Exploring an antibody interface with the flagellar protein FliT

The target, FliT: MSVVKELYIATQSLYEHAKKPLPKEDDARDQFIAIIDLELEYRAALIEQIERENLTAGEKKLGDELIKLNTKLNARLEVIQAEIQANLSELKVKKQTHKKYENPYDGPTTDGVFFDKRGV

The starting antibody Fv: VH: QVQLQQSGPRLVRPSQTLSLTCAISGDSIDNSKAVWSWIRQSPSRGLEWLGRTRYLKRWYNDYAVSVKSRITVNPDTSRNQFTLQLNSVTPEDTALYYCARLEPNYDDNWKIYWGQGTLVTVSS VL: QSALTQPASVSGSPGQSITISCTGTSSDVFLGDFLSWYQQHPDKAPKVLLYDVSKRPSGVSSRFSGSKSGNTASLTISGLQAEDQADYHCSSVLGFFPWVFGGGTKLTVL

This is the structural model for those sequences.
Amino acid sequence: MSVVKELYIATQSLYEHAKKPLPKEDDARDQFIAIIDLELEYRAALIEQIERENLTAGEKKLGDELIKLNTKLNARLEVIQAEIQANLSELKVKKQTHKKYENPYDGPTTDGVFFDKRGV
Amino acid sequence: QVQLQQSGPRLVRPSQTLSLTCAISGDSIDNSKAVWSWIRQSPSRGLEWLGRTRYLKRWYNDYAVSVKSRITVNPDTSRNQFTLQLNSVTPEDTALYYCARLEPNYDDNWKIYWGQGTLVTVSS
Amino acid sequence: QSALTQPASVSGSPGQSITISCTGTSSDVFLGDFLSWYQQHPDKAPKVLLYDVSKRPSGVSSRFSGSKSGNTASLTISGLQAEDQADYHCSSVLGFFPWVFGGGTKLTVL
């Protein structure tokens, strides 16, 4: 159960972090998001270590609990992503208001990468 | 047989950097099954996990929030060891410091291999 | 202060049962299914006593048992013996911190 247990603990840790409100202060918000991205990357590395064909009954049972926890995590991450998208849309509107009409500016580089590594 | 041998100074002055080394025998520091940690113990705070380093295709480092601004844990593959650096120490950093190897175990047991401990006093 | 609260000390006579509690200190602190108990004799590193709340490693006496209810875990030592005099620590994975320890409990055998 070693890697499956690790993955469960990492997922639980990430969920407890993601439950917190998105910080309003820029530096705290960037730290909050950076932690999520790092933990998603770590989870992906753990998932690659799983030997699916050799799972014990205990590992399969813990895997069922992991799926439930991951569902809650993904729901919370979607809320965070929507808040980030709304903030970026408001910023783009302000930039358009202050300049002549030009091509819109892309948001921070983390938007797509941040949620592309969501795993089980 | 995995063994962890600690070394470093036992007395450090306030505002200086505490630096400890944990030498590994019987395992490799880049073993993907191992998590390499620093833990300290004091009468006022009990056991306190400080941070870890781990290799999973690259190095992952995590630190306790209470020390995150002051701590670095560095793996050294060439010497098969890892270090603790704790900057700007105060007398509240006086503690017994342990390095530890944590192995998630396939038999549902967490194995912990402890270093011998190093009592560090921070005092003028 | 630790995120897990333990009594500073407990005592008992040989043959008695004693219980040591470990409680999360806020509603945001959750005792996971991977709570562990450590026994530590003077001048020695902690030794794992229980893991996953109630599971005993090979070589640990069945006199040691564990349980969890809500945000409180309990270590019970039955048939108390002189060699049980030690410090006892709980540990869990909480929130974003991979490891959290309780403040420790000094057990005195009278």

The site lies along FliT's helices. At the start, heavy CDR-H2 covers Y42 and its hydrophobic neighbours and forms salt bridges with E6, E41 and E48, while the light chain meets K5, I9, S13 and E39. Antibody residues are always marked heavy or light, and unmarked residues belong to FliT. Numbering is sequential along each chain.

All structures and binding changes here come from a computational model assessing predicted interfaces, with nothing measured. Each candidate is compared with its parent, the best design so far.

Q: What do heavy R54E and heavy Y60R do in CDR-H2?

A: The candidate is a far poorer predicted binder. In the parent, heavy R54 pairs with E6 and hydrogen-bonds to Y42, while heavy Y60 lies against L38 and Y42. The mutant cannot be placed reliably, but an acid near E6 and a charge on a hydrophobic patch are both plausible liabilities.

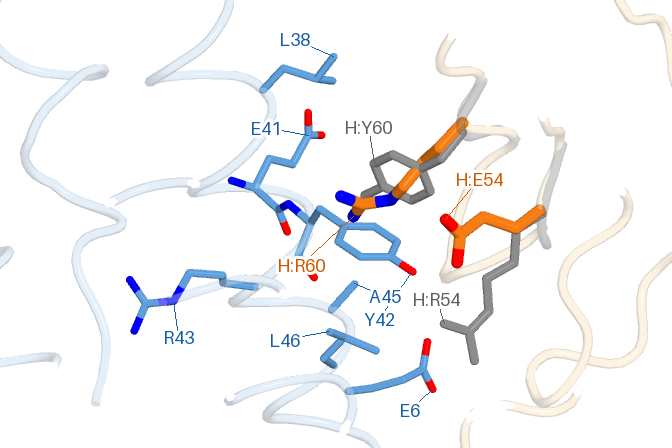
Heavy R54E and heavy Y60R are overlaid on the parent's pose near E6, L38 and Y42, with old side chains gray, new ones orange and target residues blue. The close-ups each come from a single predicted structure, whose polar contacts are dashed; the text counts only contacts that most of the models share.

Q: How about light F30N with light F34V in CDR-L1?

A: This pair scores below the parent. Light F34 covers K5, Y8, I9 and L62, whereas valine only grazes I9. Light N30 brushes E16, where phenylalanine had no stable contact. The pose shifts, and heavy L56 leaves Y42 and L46. Losing packing with too little in return may explain the drop.

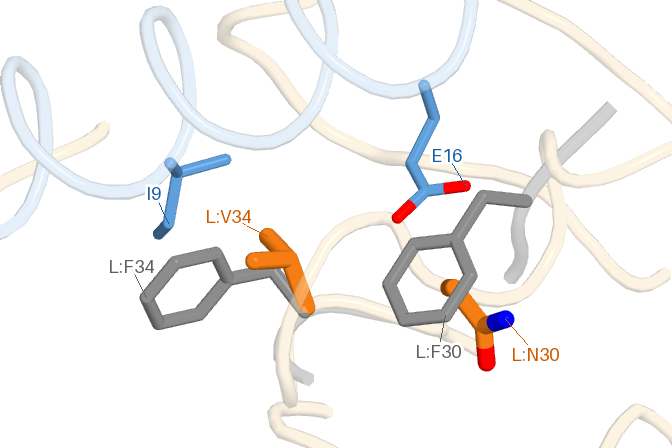
Light F30N and light F34V appear beside I9 and E16, with the parent overlaid on the new pose.

Q: What happens with heavy L56I and light F34W?

A: Predicted binding is much weaker. Heavy L56 normally nestles among Y42, A45, L46 and Q49. Isoleucine branches nearer the backbone, and tryptophan enlarges the ring beside I9, so either might fit badly, though there is no dependable pose to check.

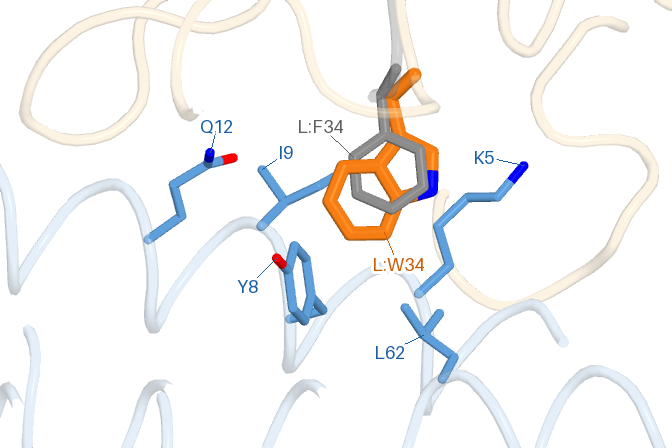
Light F34W is laid onto the parent's pose near K5, Y8, I9 and L62.

Q: How does heavy Y106T fare with light F96M?

A: It comes out behind in the prediction. In CDR-H3, heavy T106 trades faint contact with M1 and S2 for a backbone hydrogen bond to M1. In CDR-L3, light F96 rests against E39, but methionine finds no lasting partner. The pose moves and heavy Y60 loses L38, so the lost packing may outweigh the new bond.

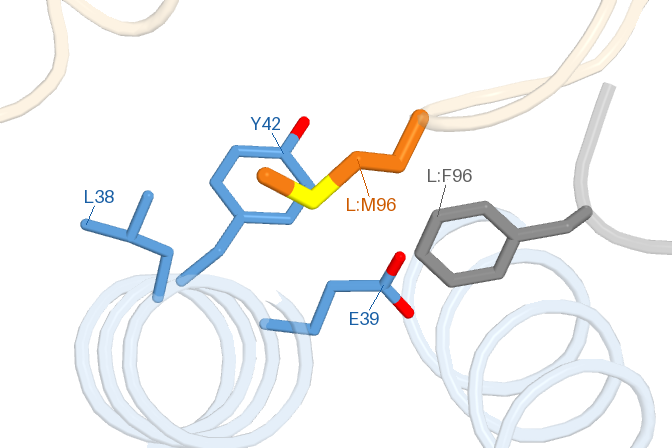
Light F96M is shown with L38, E39 and Y42, the parent overlaid on the new pose.

Q: What about heavy Y60F and heavy Y106S?

A: The candidate scores about level with the parent, which is retained. Heavy F60 keeps L38 and Y42 and adds E41, suggesting that the tyrosine hydroxyl is dispensable. Heavy S106 only skims S2. Heavy N105 gains contacts with V3 and E6, without a net benefit.

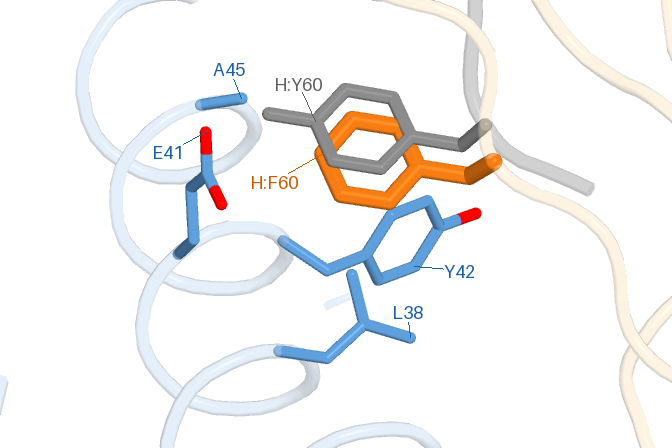
Heavy Y60F sits beside L38, E41, Y42 and A45.

Q: What follows from light G95S and light F96Y?

A: The result is a poorer predicted binder. The backbone hydrogen bond from light G95 to S13 disappears, as does the packing of light F96 against E39. Neither replacement settles on the target, which probably accounts for the decline.

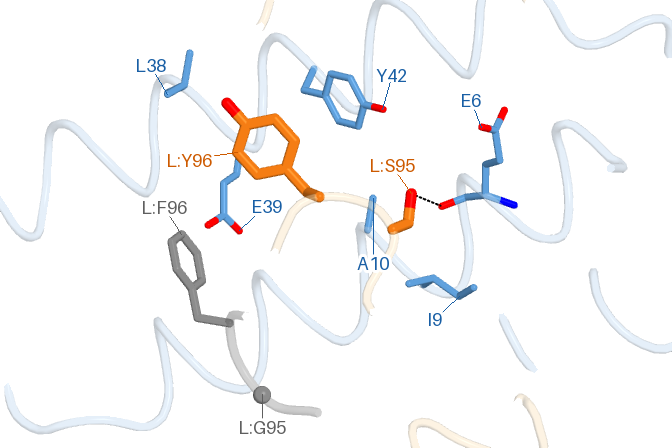
Light G95S and light F96Y appear near I9, A10, E39 and Y42, with the parent overlaid on the new pose.

Q: And heavy Y106F with light D52T?

A: This candidate falls far behind in the prediction. Heavy Y106 hardly reaches FliT, but light D52 in CDR-L2 forms a salt bridge with K5 that neutral threonine cannot make. That loss is the likelier cause, although the new pose is uncertain.

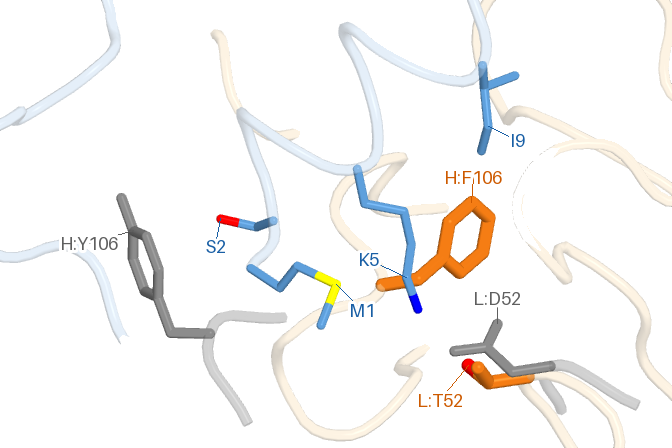
Heavy Y106F and light D52T are laid onto the parent's pose near M1, S2, K5 and I9.

Q: What do heavy R58Y and light D28R bring?

A: The mutant is predicted to bind more weakly. Tyrosine cannot reproduce the salt bridge from heavy R58 to E41. Light D28 only brushes E16, and although arginine might attract that acid, no trustworthy pose shows it doing so.

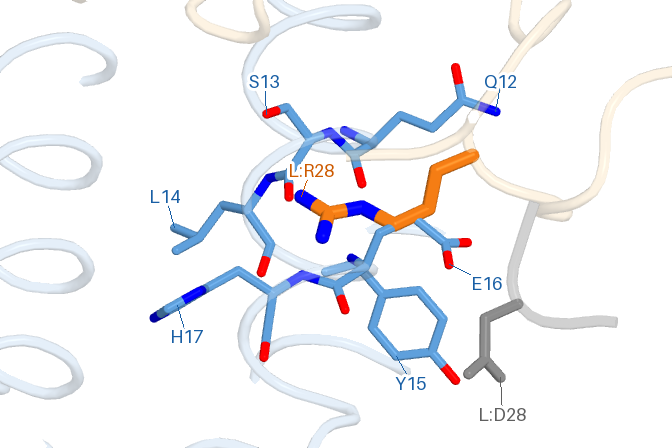
Light D28R is laid onto the parent's pose near S13, E16 and H17.

Q: How does heavy S32T do alongside heavy Y60F?

A: It comes out ahead in the prediction, and both mutations are carried forward. Heavy F60 holds L38 and Y42 and extends to E41 and A45, while heavy T32 in CDR-H1 grazes Q49 just as serine did. Heavy N105 gains packing on V3 and hydrogen bonds to the backbone of K5 and E6.

A plain aromatic ring may suit this largely nonpolar patch. However, heavy Y60F only tied when paired with heavy Y106S, so it cannot take sole credit.

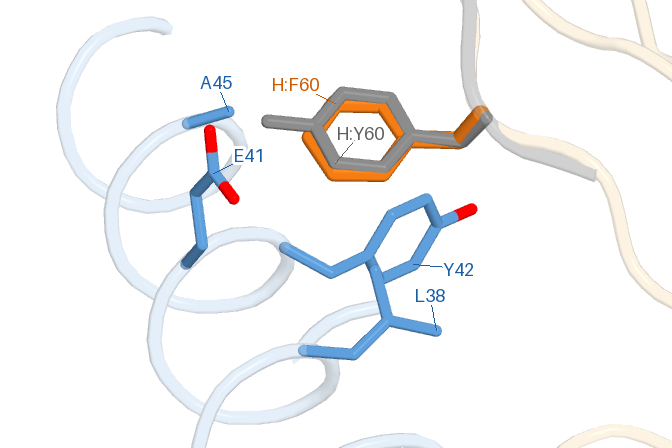
Heavy Y60F is shown against L38, E41, Y42 and A45.

Q: What is the effect of light F30R and light F97L?

A: The pair scores below the new parent. Light position 30 makes no stable contact either way. Light F97 lies against E39 and hydrogen-bonds to S13 through its backbone, whereas leucine only packs against S13. Heavy N105 also loses its bonds to K5 and E6. The larger ring may help seat CDR-L3.

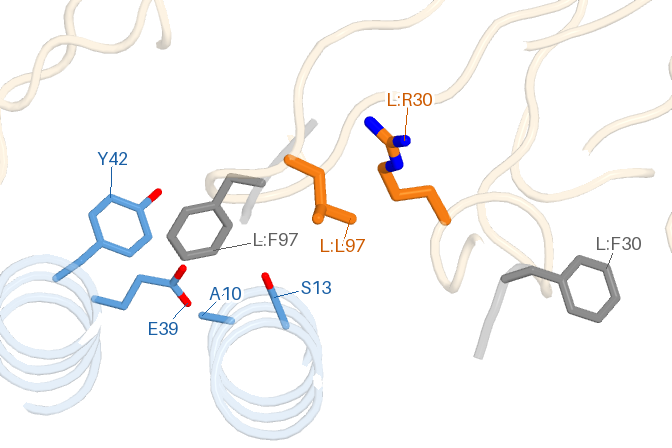
Light F30R and light F97L appear with A10, S13, E39 and Y42.

Q: What happens with light F34Y and light G95R?

A: This candidate is predicted to bind far more tightly and becomes the parent. Light G95 had no stable contact in the preceding design. Arginine lies against A10, E39 and Y42, hydrogen-bonds to S13 and forms a salt bridge with E39. Its long stem and charged tip seem well matched to this mixed surface. Light Y34 gives up the old packing on K5 and Y8 and only grazes I9, so arginine is the likelier driver, though neither mutation is tested alone.

The pose also shifts. Heavy V65 meets Q31, heavy Y106 meets I9 and heavy D107 pairs with K5. In exchange, heavy R54 loses its polar bonds to E6 and Y42, and heavy F60 leaves L38.

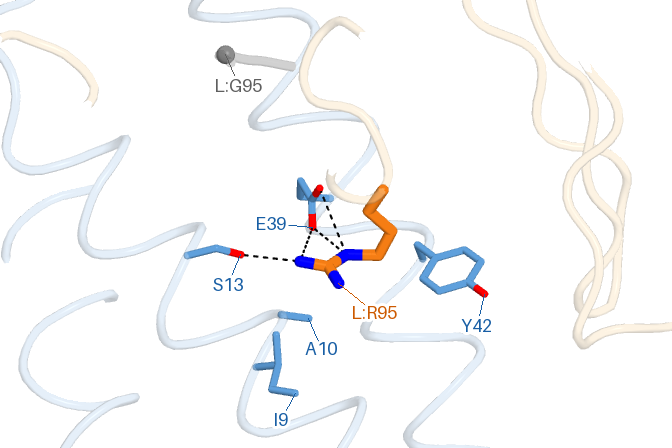
Light G95R appears among A10, S13, E39 and Y42, with the preceding design overlaid on the new pose.

Q: How about heavy R54W and light F96K?

A: They make a much poorer predicted binder. In this parent, heavy R54 leans on Y42, and light F96 covers L38, E39 and Y42 with a backbone hydrogen bond to E39. The mutant has no reliable pose, but tryptophan may crowd Y42, and lysine probably cannot replace the ring's broad packing.

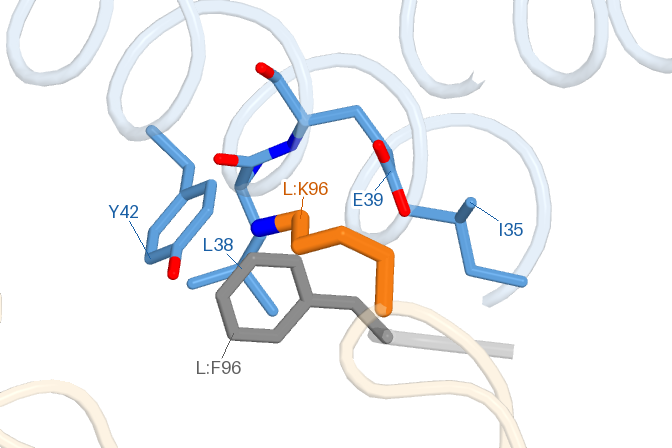
Light F96K is laid onto the parent's pose near I35, L38, E39 and Y42.

Q: What do heavy F60R and light R95E do together?

A: The candidate scores far below the parent. Glutamate puts a negative charge where light R95 pairs with E39, and heavy F60R removes the ring lying against E41 and Y42. Repulsion and lost packing are reasonable guesses, as the model cannot settle on a pose.

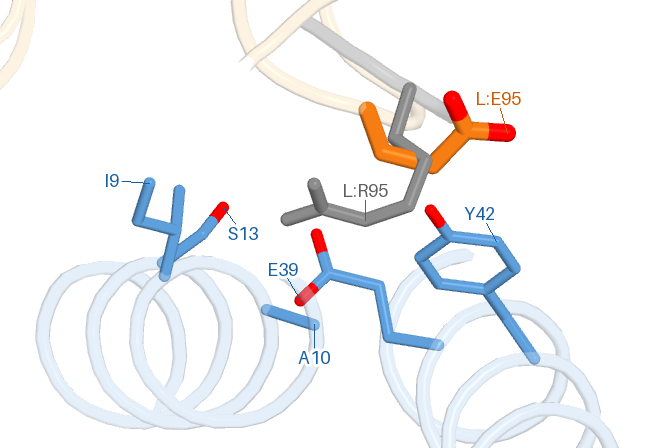
Light R95E is shown with I9, A10, S13, E39 and Y42.

Q: How does heavy R58Y fare with light P98S?

A: It is predicted to bind much more weakly. Heavy Y58 still touches E41 but has no salt bridge, and light S98 loses proline's faint contact with Q31 and I35. The pose shifts, restoring heavy R54's polar bonds but separating heavy V65 from Q31, heavy Y106 from I9 and heavy D107 from K5. Both candidates carrying heavy R58Y fall behind, which suggests that the charge matters.

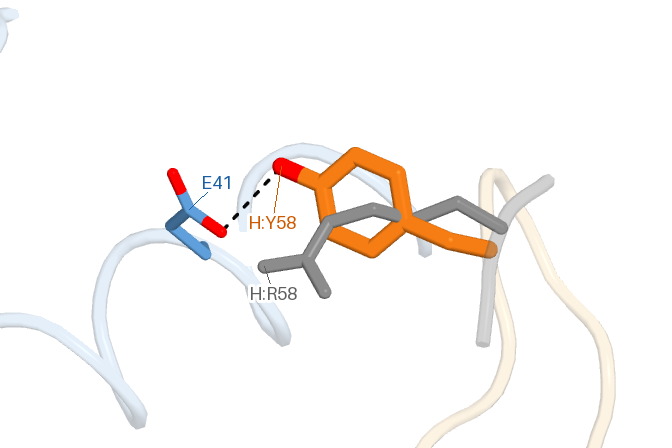
Heavy R58Y is shown beside E41.

The best design carries heavy S32T, heavy Y60F, light F34Y and light G95R. It is a far better predicted binder than the start, and its interface is modelled with confidence.

Its sequence: VH: QVQLQQSGPRLVRPSQTLSLTCAISGDSIDNTKAVWSWIRQSPSRGLEWLGRTRYLKRWFNDYAVSVKSRITVNPDTSRNQFTLQLNSVTPEDTALYYCARLEPNYDDNWKIYWGQGTLVTVSS VL: QSALTQPASVSGSPGQSITISCTGTSSDVFLGDYLSWYQQHPDKAPKVLLYDVSKRPSGVSSRFSGSKSGNTASLTISGLQAEDQADYHCSSVLRFFPWVFGGGTKLTVL

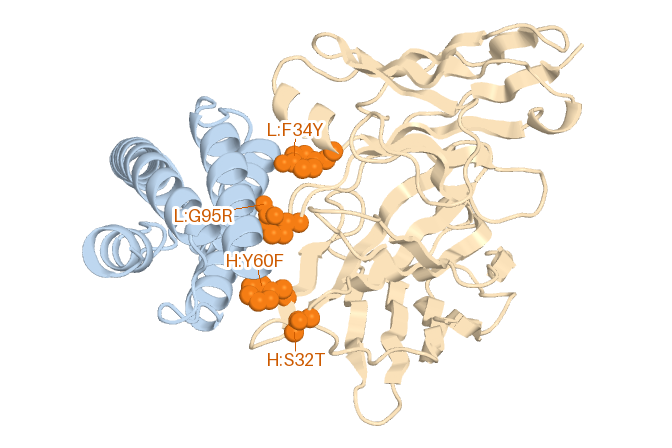
The whole final complex shows FliT in pale blue and the antibody in pale orange, with side chains that differ from the start as orange spheres.

The predictions favor a binder that surrounds Y42 with packing and meets the nearby acids with positive charge. In the heavy chain, that means aliphatic heavy L56, aromatic heavy F60 and the long side chain of heavy R54 against Y42, with heavy R58 pairing with E41. In the light chain, it means light R95 reaching E39 and S13, followed by the rings of light F96 and light F97. Acidic heavy D107 and light D28 complement K5 and K20.

The predictions argue against acids at heavy 54 or light 95, arginine at heavy 60, loss of the charge at heavy 58, and replacement of the phenylalanines at light 96 and light 97. Because every candidate pairs two mutations, these preferences for individual positions remain inferences.